# Mutating a minibinder against the EVE domain-containing protein from Rhodococcus sp. SBT000017

Target sequence: MIKCNPHKTDLAPMVASVKAHEHWCVADNYRTRLMVPGQPVLFWVSSHPRRGIWGAGTLTGTPVPGPQWKVASDIVLFDEPILASGIQSIAALSALEVFRSPQQSNPSWVDASAWAVIRQLLPSMM

Starting binder: SILLKQKDKIRKEVEKNGIKGVSDKVFNIMLEKIEAYAKERGAKITTMLILAMFYDAKNKGKLNQ

Predicted complex (target, then binder):
Amino acid sequence: MIKCNPHKTDLAPMVASVKAHEHWCVADNYRTRLMVPGQPVLFWVSSHPRRGIWGAGTLTGTPVPGPQWKVASDIVLFDEPILASGIQSIAALSALEVFRSPQQSNPSWVDASAWAVIRQLLPSMM
Amino acid sequence: SILLKQKDKIRKEVEKNGIKGVSDKVFNIMLEKIEAYAKERGAKITTMLILAMFYDAKNKGKLNQ
């Protein structure tokens, strides 16, 4: 997951364009080094009354090293968020890093079994 | 203004999503800003856009004026 904190990033520009921003800050860590182009990615909005998954897409590049590591993505926003409260009520998803470590830097990991469950919750993408 | 005609409905939705205590004056200003922003961007005015505009304004302290 790529995570957005609305205290740091305005939501309205992304909602108006129906797309998340292309570039996101990621930490220089193990998870970041596993990121590759074409990989599915979920867009998580934190610190919000409608906290949860707001969109999905794919990574479009490898992370770029620098003073602040960045990764490119192509993420389309859903018409309605998938709320964190609904996701967390599902036992298979209650242990996701976004719940266990909400202050963790980007990215947050989603294992294959959790991804299979989340994929069933996603709206039909067009 | 199209959103002003739906003001009570929009206020209920905004309050349902945790943004309460917005004065009538500020609320009217926000609705006009949302219409202008959507027109400028060629964006569809959805519940998601309305809530995003109110939340962004709340984070900047602009709803308490």

All structures and binding effects described here were computed, not measured in a laboratory.

## Histidine in place of Leu49, phenylalanine in place of Asn59, glutamate in place of Lys60

On the binder's third helix, Leu49 touched target Ala12, Val15 and Ala16, Asn59 hydrogen-bonded to target His7 and the Pro6 backbone, and Lys60 formed a salt bridge with target Asp10.

After these mutations, predicted affinity was far lower than for the parent sequence (the best design so far), and no reliable binding mode emerged. Glutamate might have repelled target Asp10, but any of the three could have been responsible.

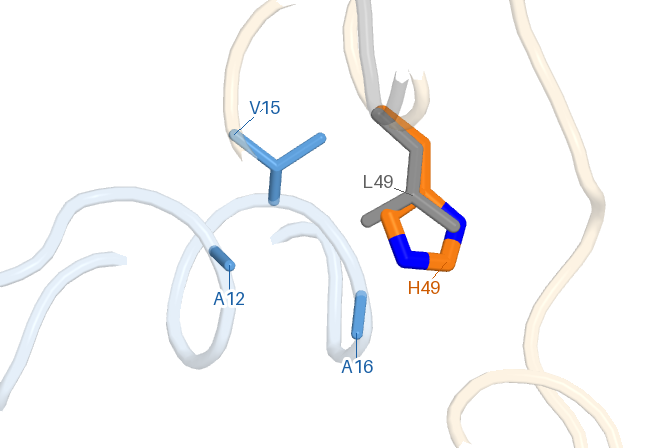
Histidine in place of Leu49 near target Ala12, Val15 and Ala16, with the old side chain gray, the new one orange and target residues blue. In every panel, a dashed line is a polar contact in that particular model; only those that persist from model to model count as bonds in the text.

## Phenylalanine in place of Ala52, leucine in place of Lys60

Binder Ala52, also on the third helix, nestled against target Leu11, Ala12 and Val15, while Lys60 paired with target Asp10.

Relative to the parent sequence, computed affinity was sharply lowered, and the binder's placement was uncertain. A ring may have crowded the space alanine filled, although leucine also gave up a charge pair.

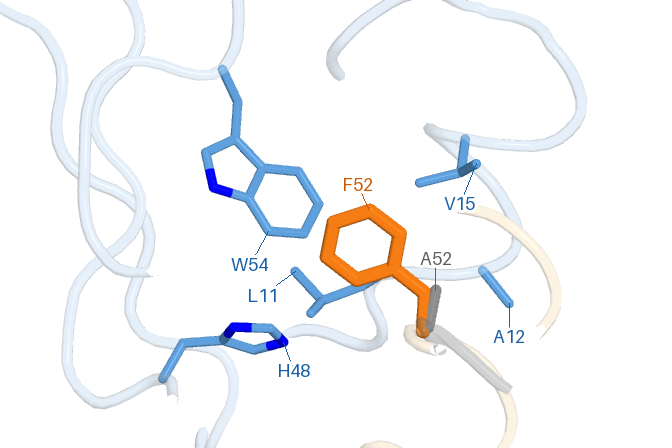
Phenylalanine in place of Ala52, overlaid on the earlier design's pose, with target Leu11, Ala12 and Val15.

## Methionine in place of Ala52

This variant changed only the binder alanine facing target Leu11, Ala12 and Val15.

Once methionine was in, the binder was predicted to grip far more loosely than the parent sequence, with no dependable docking position. Even a flexible hydrophobic chain seemed too big here, suggesting that the helix lay very close to the target.

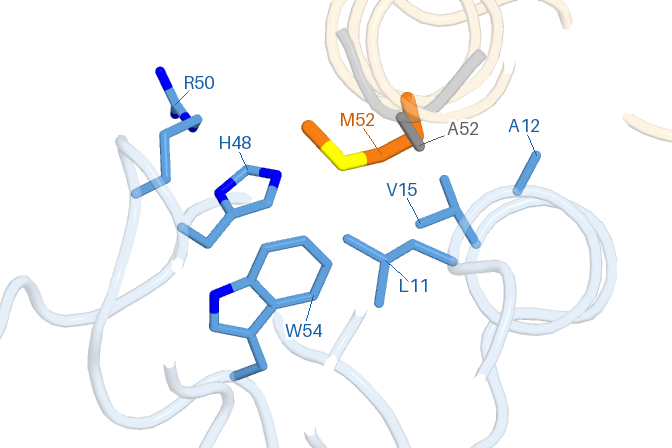
Methionine in place of Ala52, with target Leu11, Ala12 and Val15.

## Isoleucine in place of Leu51, methionine in place of Ala52, serine in place of Tyr55

Binder Leu51 rested on target Arg50, and Ala52 on target Leu11, Ala12 and Val15. Binder Tyr55 touched target Pro6, His48 and Pro49 and hydrogen-bonded to the Ser47 backbone.

After these mutations, modelled affinity was much lower, and the complex could not be confidently assembled. Methionine had done that alone, so this said little about the other two.

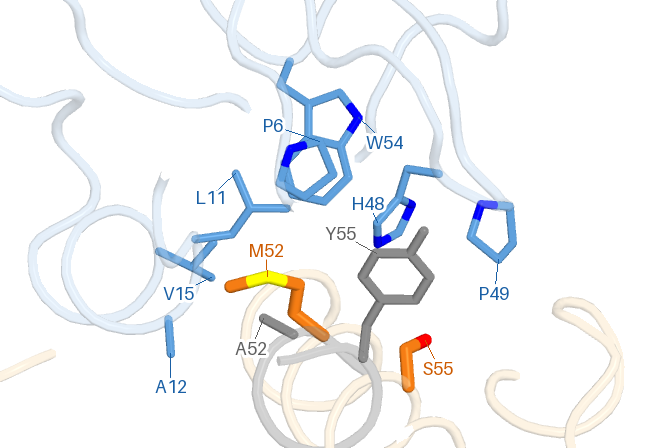
Methionine in place of Ala52 and serine in place of Tyr55, with target Pro6, Leu11, Val15 and His48.

## Aspartate in place of Asn17

Asn17, on the binder's first helix, lay against target Arg50.

With this mutation, predicted affinity was raised, and the variant became the parent sequence. Asp17 touched target Pro49 and Arg50 and formed a salt bridge with the arginine, as did binder Glu13, while binder Met48 lost target Val15. Aspartate is nearly the same shape as asparagine, so the gain probably came from its negative charge.

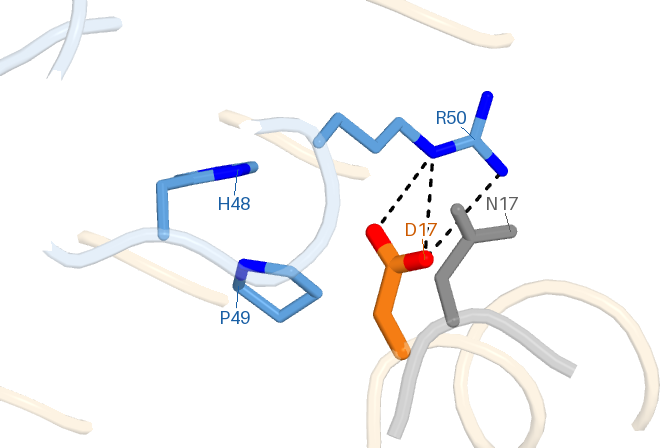
Aspartate in place of Asn17, with target His48, Pro49 and Arg50.

## Alanine in place of Asp17

The binder's new aspartate touched target Pro49 and paired with target Arg50.

Once it became alanine, the modelled grip was much looser than the parent sequence's. Ala17 only grazed target Pro49, and binder Glu13 also lost its bridge to Arg50, although binder Met48 regained target Val15. This supported the idea that the arginine favored an acidic partner.

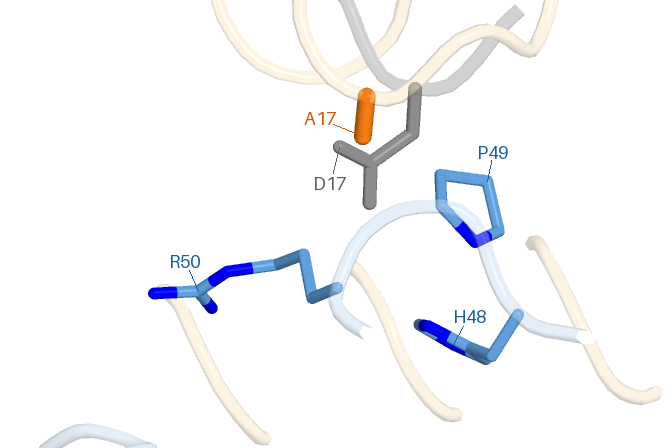
Alanine in place of Asp17, with target Pro49 and Arg50.

## Leucine in place of Met48, tryptophan in place of Leu51, phenylalanine in place of Asp56

On the binder's third helix, Met48 touched target Arg50, Trp54 and Pro81, and Leu51 touched target Arg50. Binder Asp56 sat against target Asp10 and Leu11 and hydrogen-bonded to the backbone of target Leu11 and Ala12.

After these mutations, computed affinity was far lower, with no trustworthy pose. Phenylalanine cannot accept those hydrogen bonds, which was one plausible cause alongside tryptophan's bulk.

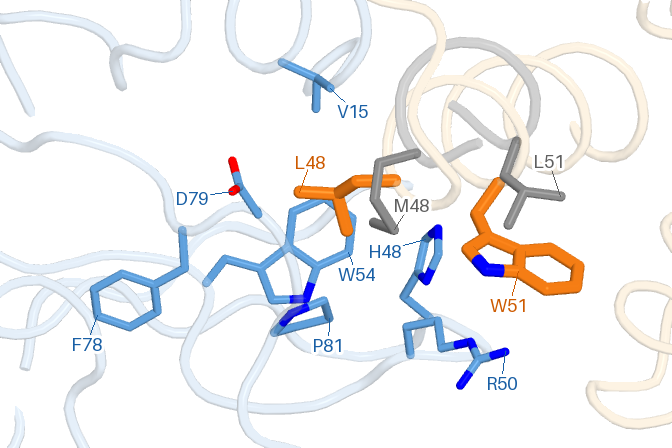
Leucine in place of Met48 and tryptophan in place of Leu51, with target Arg50, Trp54 and Pro81.

## Leucine in place of Tyr55

Binder Tyr55 spanned target Pro6, His48 and Pro49 and hydrogen-bonded to the Ser47 backbone.

Against the parent sequence, expected affinity was greatly lowered. Leu55 kept only target His48. Being shorter and lacking both a flat face and a polar group, it apparently could not bridge the two target loops.

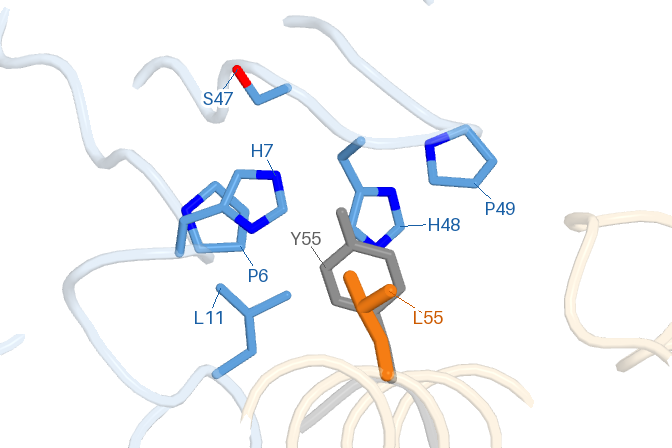
Leucine in place of Tyr55, with target Pro6, Ser47, His48 and Pro49.

## Isoleucine in place of Ala43, leucine in place of Met48, valine in place of Leu51

Ala43, in a binder loop, touched target Ala16. Binder Met48 met target Arg50, Trp54 and Pro81, and Leu51 met target Arg50.

With all three made, the binder was predicted to hold the target more loosely than the parent sequence did. Ile43 and Val51 kept their partners, while Leu48 traded target Arg50 for Val15. Binder Tyr37 and Leu49 both lost target Ala12, with Tyr37 reaching Ala16 instead. The packing seemed to have shifted, but no single mutation could be blamed.

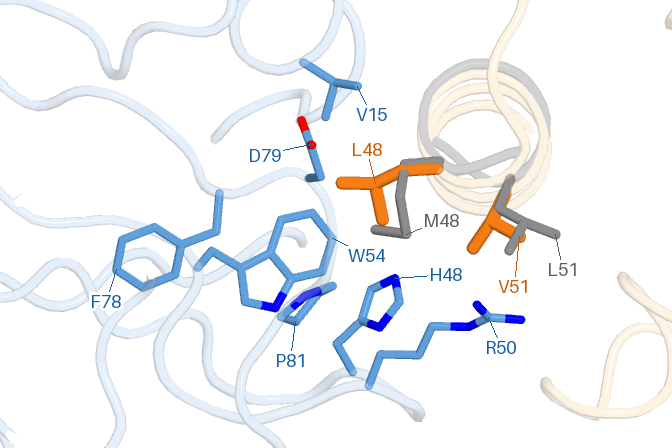
Leucine in place of Met48 and valine in place of Leu51, with target Val15, Arg50, Trp54 and Pro81.

## Methionine in place of Tyr37, histidine in place of Leu49

Tyr37, on the binder's second helix, touched target Ala12, and binder Leu49 covered target Ala12, Val15 and Ala16.

After the two mutations, predicted affinity was much lower. Met37 kept target Ala12, but His49 retained only Ala16. Binder Arg41 gained packing and a backbone hydrogen bond with target Pro13, while binder Asp17 stopped packing against target Arg50. Polar histidine may have suited this nonpolar patch poorly, though methionine could have contributed.

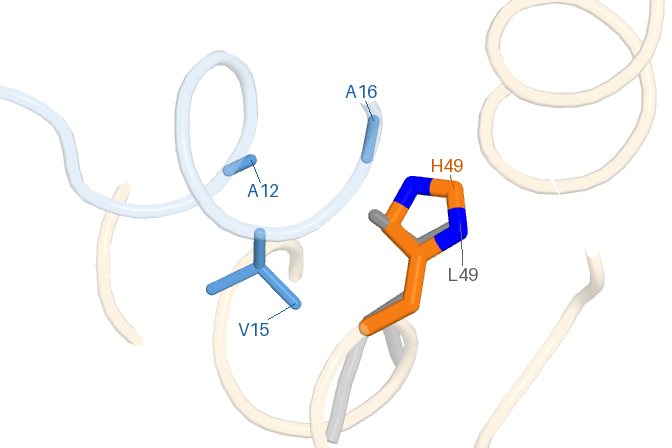
Histidine in place of Leu49, with target Ala12, Val15 and Ala16.

## Leucine in place of Tyr55, histidine in place of Asn59

Binder Tyr55 linked target Pro6 with the Ser47 to Pro49 loop, and binder Asn59 hydrogen-bonded to the target's Pro6 backbone.

Relative to the parent sequence, modelled affinity fell steeply. Leu55 again touched only target His48. His59 kept the backbone bond, packed against target Pro6 and His7 and hydrogen-bonded to His7, which evidently did not make up for the missing tyrosine.

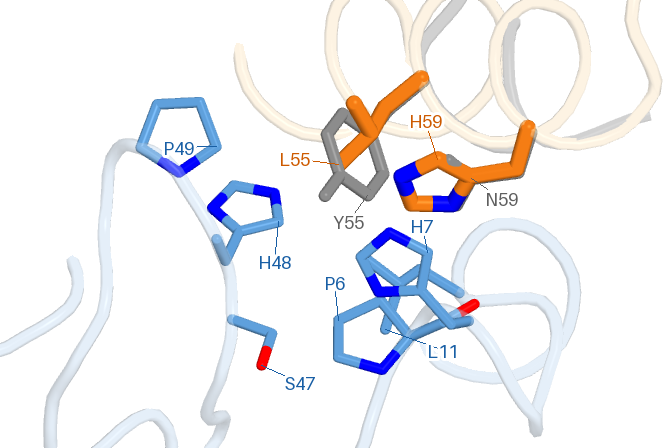
Leucine in place of Tyr55 and histidine in place of Asn59, with target Pro6, His7 and His48.

## Glycine in place of Ala52, leucine in place of Asp56, phenylalanine in place of Asn59

Binder Ala52 touched target Leu11, Ala12 and Val15. Binder Asp56 bonded to the target backbone at Leu11 and Ala12, and Asn59 did so at Pro6.

Once these were replaced, the computed grip was far looser, and no convincing complex formed. The variant removed hydrogen-bonding groups and put glycine, which tends to destabilize helices, mid-helix. Either could have mattered.

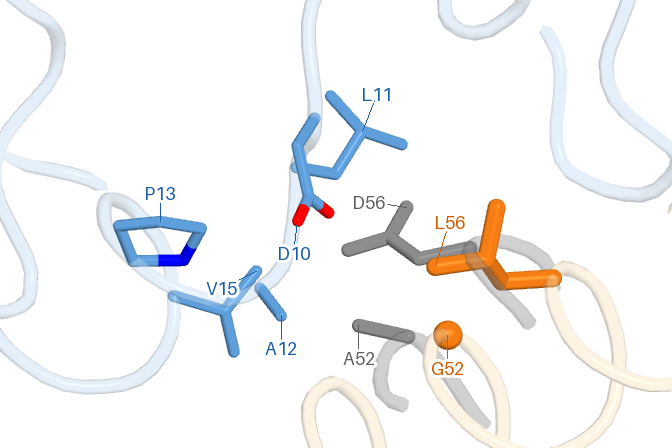
Leucine in place of Asp56 and glycine in place of Ala52, with target Asp10, Leu11, Ala12 and Val15.

## Glutamine in place of Asp56

Binder Asp56 bonded to the backbone of target Leu11 and Ala12 while sitting near the like charge of target Asp10.

After this mutation, predicted affinity was lower. Gln56 touched target Asp10 and kept only the Ala12 bond. Binder Ala52 lost target Val15, binder Met53 lost target Ala12, and binder Asn59 lost its bond to target Pro6. A short carboxylate that fitted the backbone seemed worth more than relief from charge repulsion.

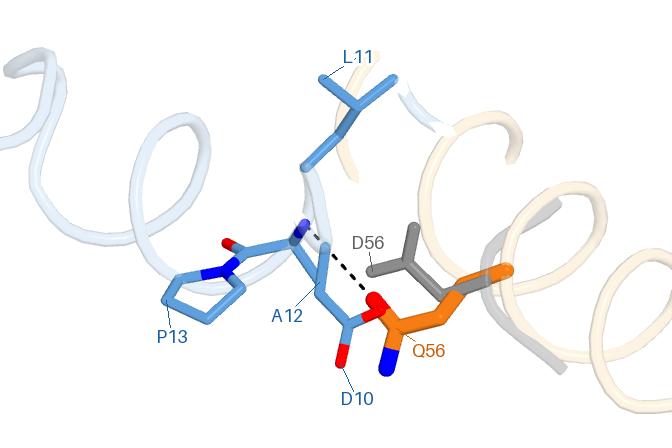
Glutamine in place of Asp56, with target Asp10, Leu11 and Ala12.

## Lysine in place of Gly18, tryptophan in place of Tyr55

Gly18, in a binder loop, had no consistent target contact. Binder Tyr55 touched target Pro6, His48 and Pro49 and bonded to the Ser47 backbone.

With this pair, expected affinity was raised, and the variant became the parent sequence. Trp55 kept the tyrosine's packing partners, added target His7 and Leu11, and hydrogen-bonded to the backbone of Pro6 rather than Ser47. Lys18 found no steady partner, and binder Glu13 lost its bridge to target Arg50. The broader ring was the likelier cause, though it was not tested alone.

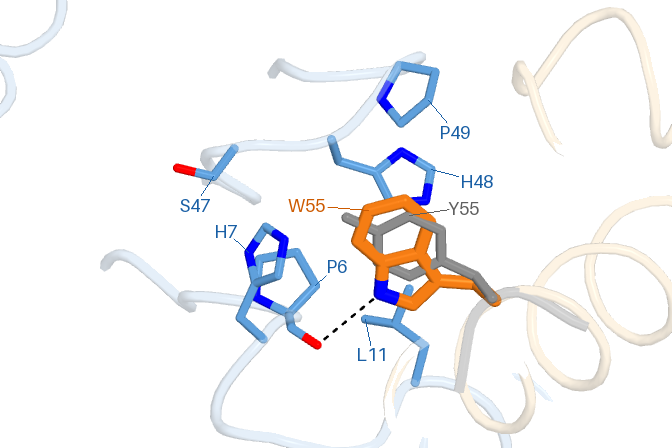
Tryptophan in place of Tyr55, with target Pro6, His7, Leu11, His48 and Pro49.

## Serine in place of Ala43, tyrosine in place of Leu49

Binder Ala43 touched target Ala16, and binder Leu49 covered target Ala12, Val15 and Ala16.

Once both were changed, the binder was predicted to grip much more loosely than the parent sequence. Ser43 scarcely reached target Ala16, while Tyr49 kept all of leucine's partners. The contacts did not explain so large a drop.

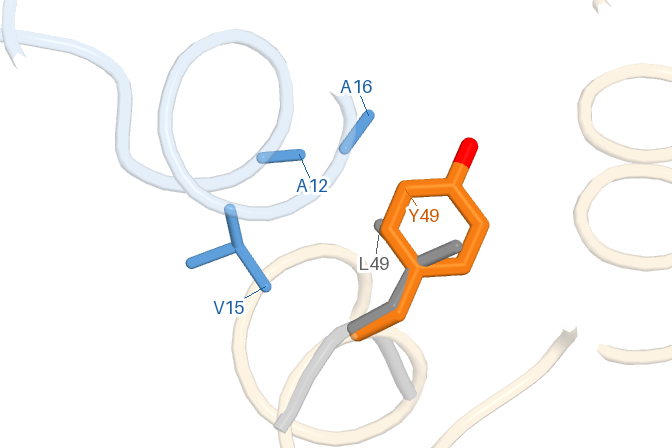
Tyrosine in place of Leu49, with target Ala12, Val15 and Ala16.

## Tryptophan in place of Leu51, lysine in place of Asp56

Binder Leu51 leaned on target Arg50, and binder Asp56, near target Asp10, bonded to the backbone of target Leu11 and Ala12.

After these mutations, modelled affinity was far lower, and the pose was unresolved. Lysine might have attracted target Asp10 but could not accept the backbone hydrogen bonds. Tryptophan's bulk remained another suspect.

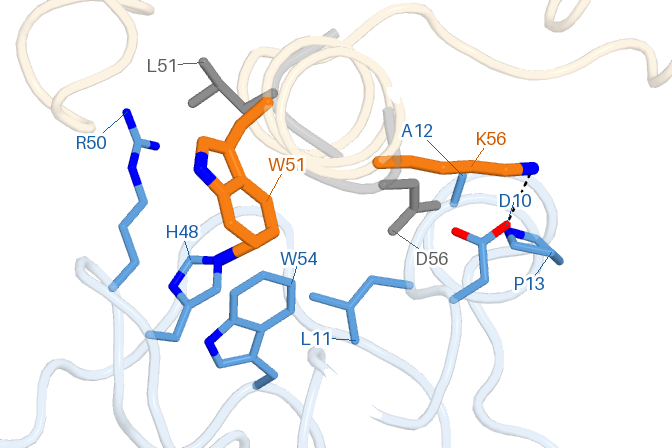
Lysine in place of Asp56 and tryptophan in place of Leu51, with target Asp10, Leu11, Ala12 and Arg50.

## Leucine in place of Ala43, threonine in place of Leu49

Both binder residues touched target Ala16, with Leu49 also reaching target Ala12 and Val15.

Compared with the parent sequence, computed affinity was lowered. Leu43 and Thr49 each touched only target Ala16, as binder Tyr37 now also did, and binder Leu51 lost target Arg50. Threonine may have covered the hydrophobic patch less well, but its effect was not isolated.

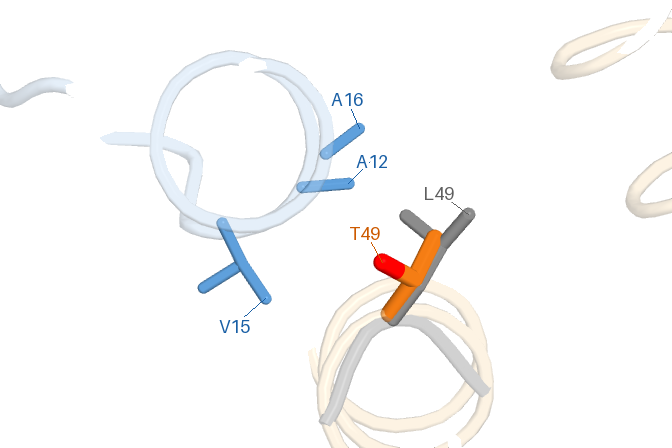
Threonine in place of Leu49, with target Ala12, Val15 and Ala16.

## Methionine in place of Leu4, isoleucine in place of Ala43, glutamine in place of Asn59

Leu4, on the binder's first helix, had no regular target contact. Binder Ala43 touched target Ala16, and binder Asn59 touched target His7 and bonded to the Pro6 backbone.

With these in, the predicted grip was tighter, and the variant became the parent sequence. Met4 had no steady contact either, Ile43 kept target Ala16, and Gln59 kept His7 without the Pro6 bond. Binder Lys18 reached target Pro49 and binder Tyr37 reached target Ala16, while binder Leu49 and Met53 lost target Ala12. These trades did not clearly explain the gain, and Ile43 had earlier appeared in a variant predicted to be weaker.

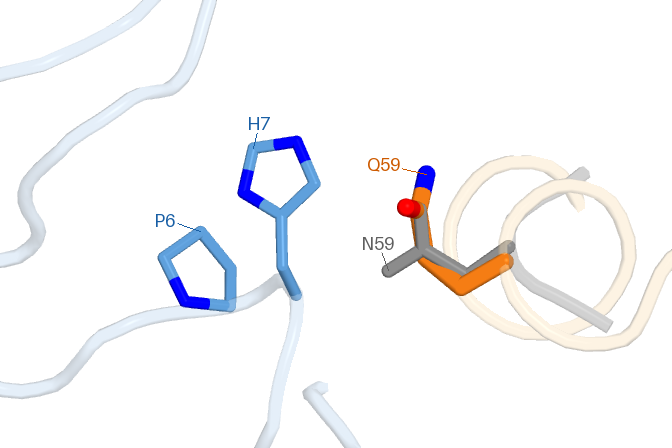
Glutamine in place of Asn59, with target Pro6 and His7.

## Phenylalanine in place of Met48, valine in place of Ala52

Binder Met48 touched target Trp54 and Pro81, and binder Ala52 touched target Leu11, Ala12 and Val15.

After these mutations, predicted affinity was much lower. Both positions kept their partners, with Phe48 adding target Val15 and Val52 adding target Trp54, and binder Gln59 hydrogen-bonded to target His7. However, binder Lys18, Leu49 and Leu51 lost target Pro49, Ala16 and Arg50, respectively. The added bulk may have wedged neighboring residues away from the target.

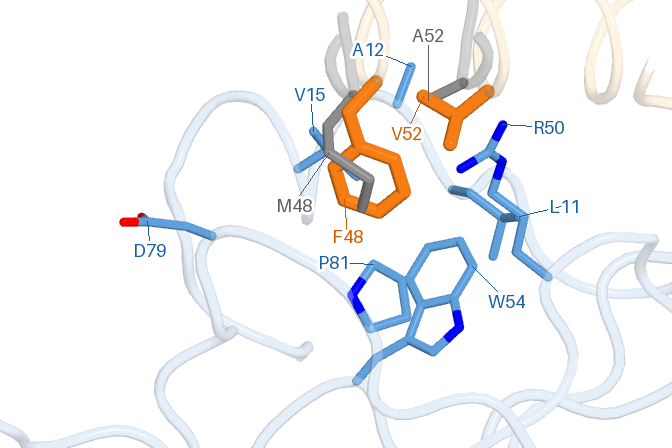
Phenylalanine in place of Met48 and valine in place of Ala52, with target Leu11, Val15, Trp54 and Pro81.

## The best design and what this target wants

The best design carried methionine in place of Leu4, aspartate in place of Asn17, lysine in place of Gly18, isoleucine in place of Ala43, tryptophan in place of Tyr55 and glutamine in place of Asn59. Its interface was confidently modelled, and its predicted binding was far stronger than the starting binder's.

Final binder: SILMKQKDKIRKEVEKDKIKGVSDKVFNIMLEKIEAYAKERGIKITTMLILAMFWDAKQKGKLNQ

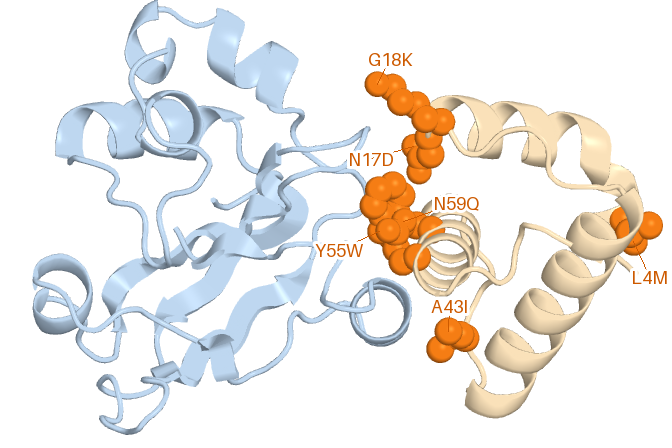
The final complex, with the target pale blue, the binder pale orange and side chains differing from the start as orange spheres.

The binder's third helix carried most of the interface. There the predictions favored alanine at binder position 52, against target Leu11, Ala12 and Val15; a large aromatic at 55, between the target's Pro6 and His48 loops; and aspartate at 56, bonded to the target backbone despite nearby Asp10. On the first helix, they favored aspartate at 17 to pair with target Arg50.

Support was thinner for residues changed only in combination. The best design had hydrophobic side chains at binder positions 37, 43 and 49 around target Ala16, at 48 against target Trp54 and Pro81, and at 51 against target Arg50. Binder Lys18 rested on target Pro49, Gln59 on target His7, and Lys60 paired with target Asp10.

The predictions argued against adding bulk at binder position 52, losing the ring at 55, removing the acid at 17 and replacing Asp56 merely to avoid a like charge. Every variant that replaced binder Leu49 also fared worse, though none changed it alone.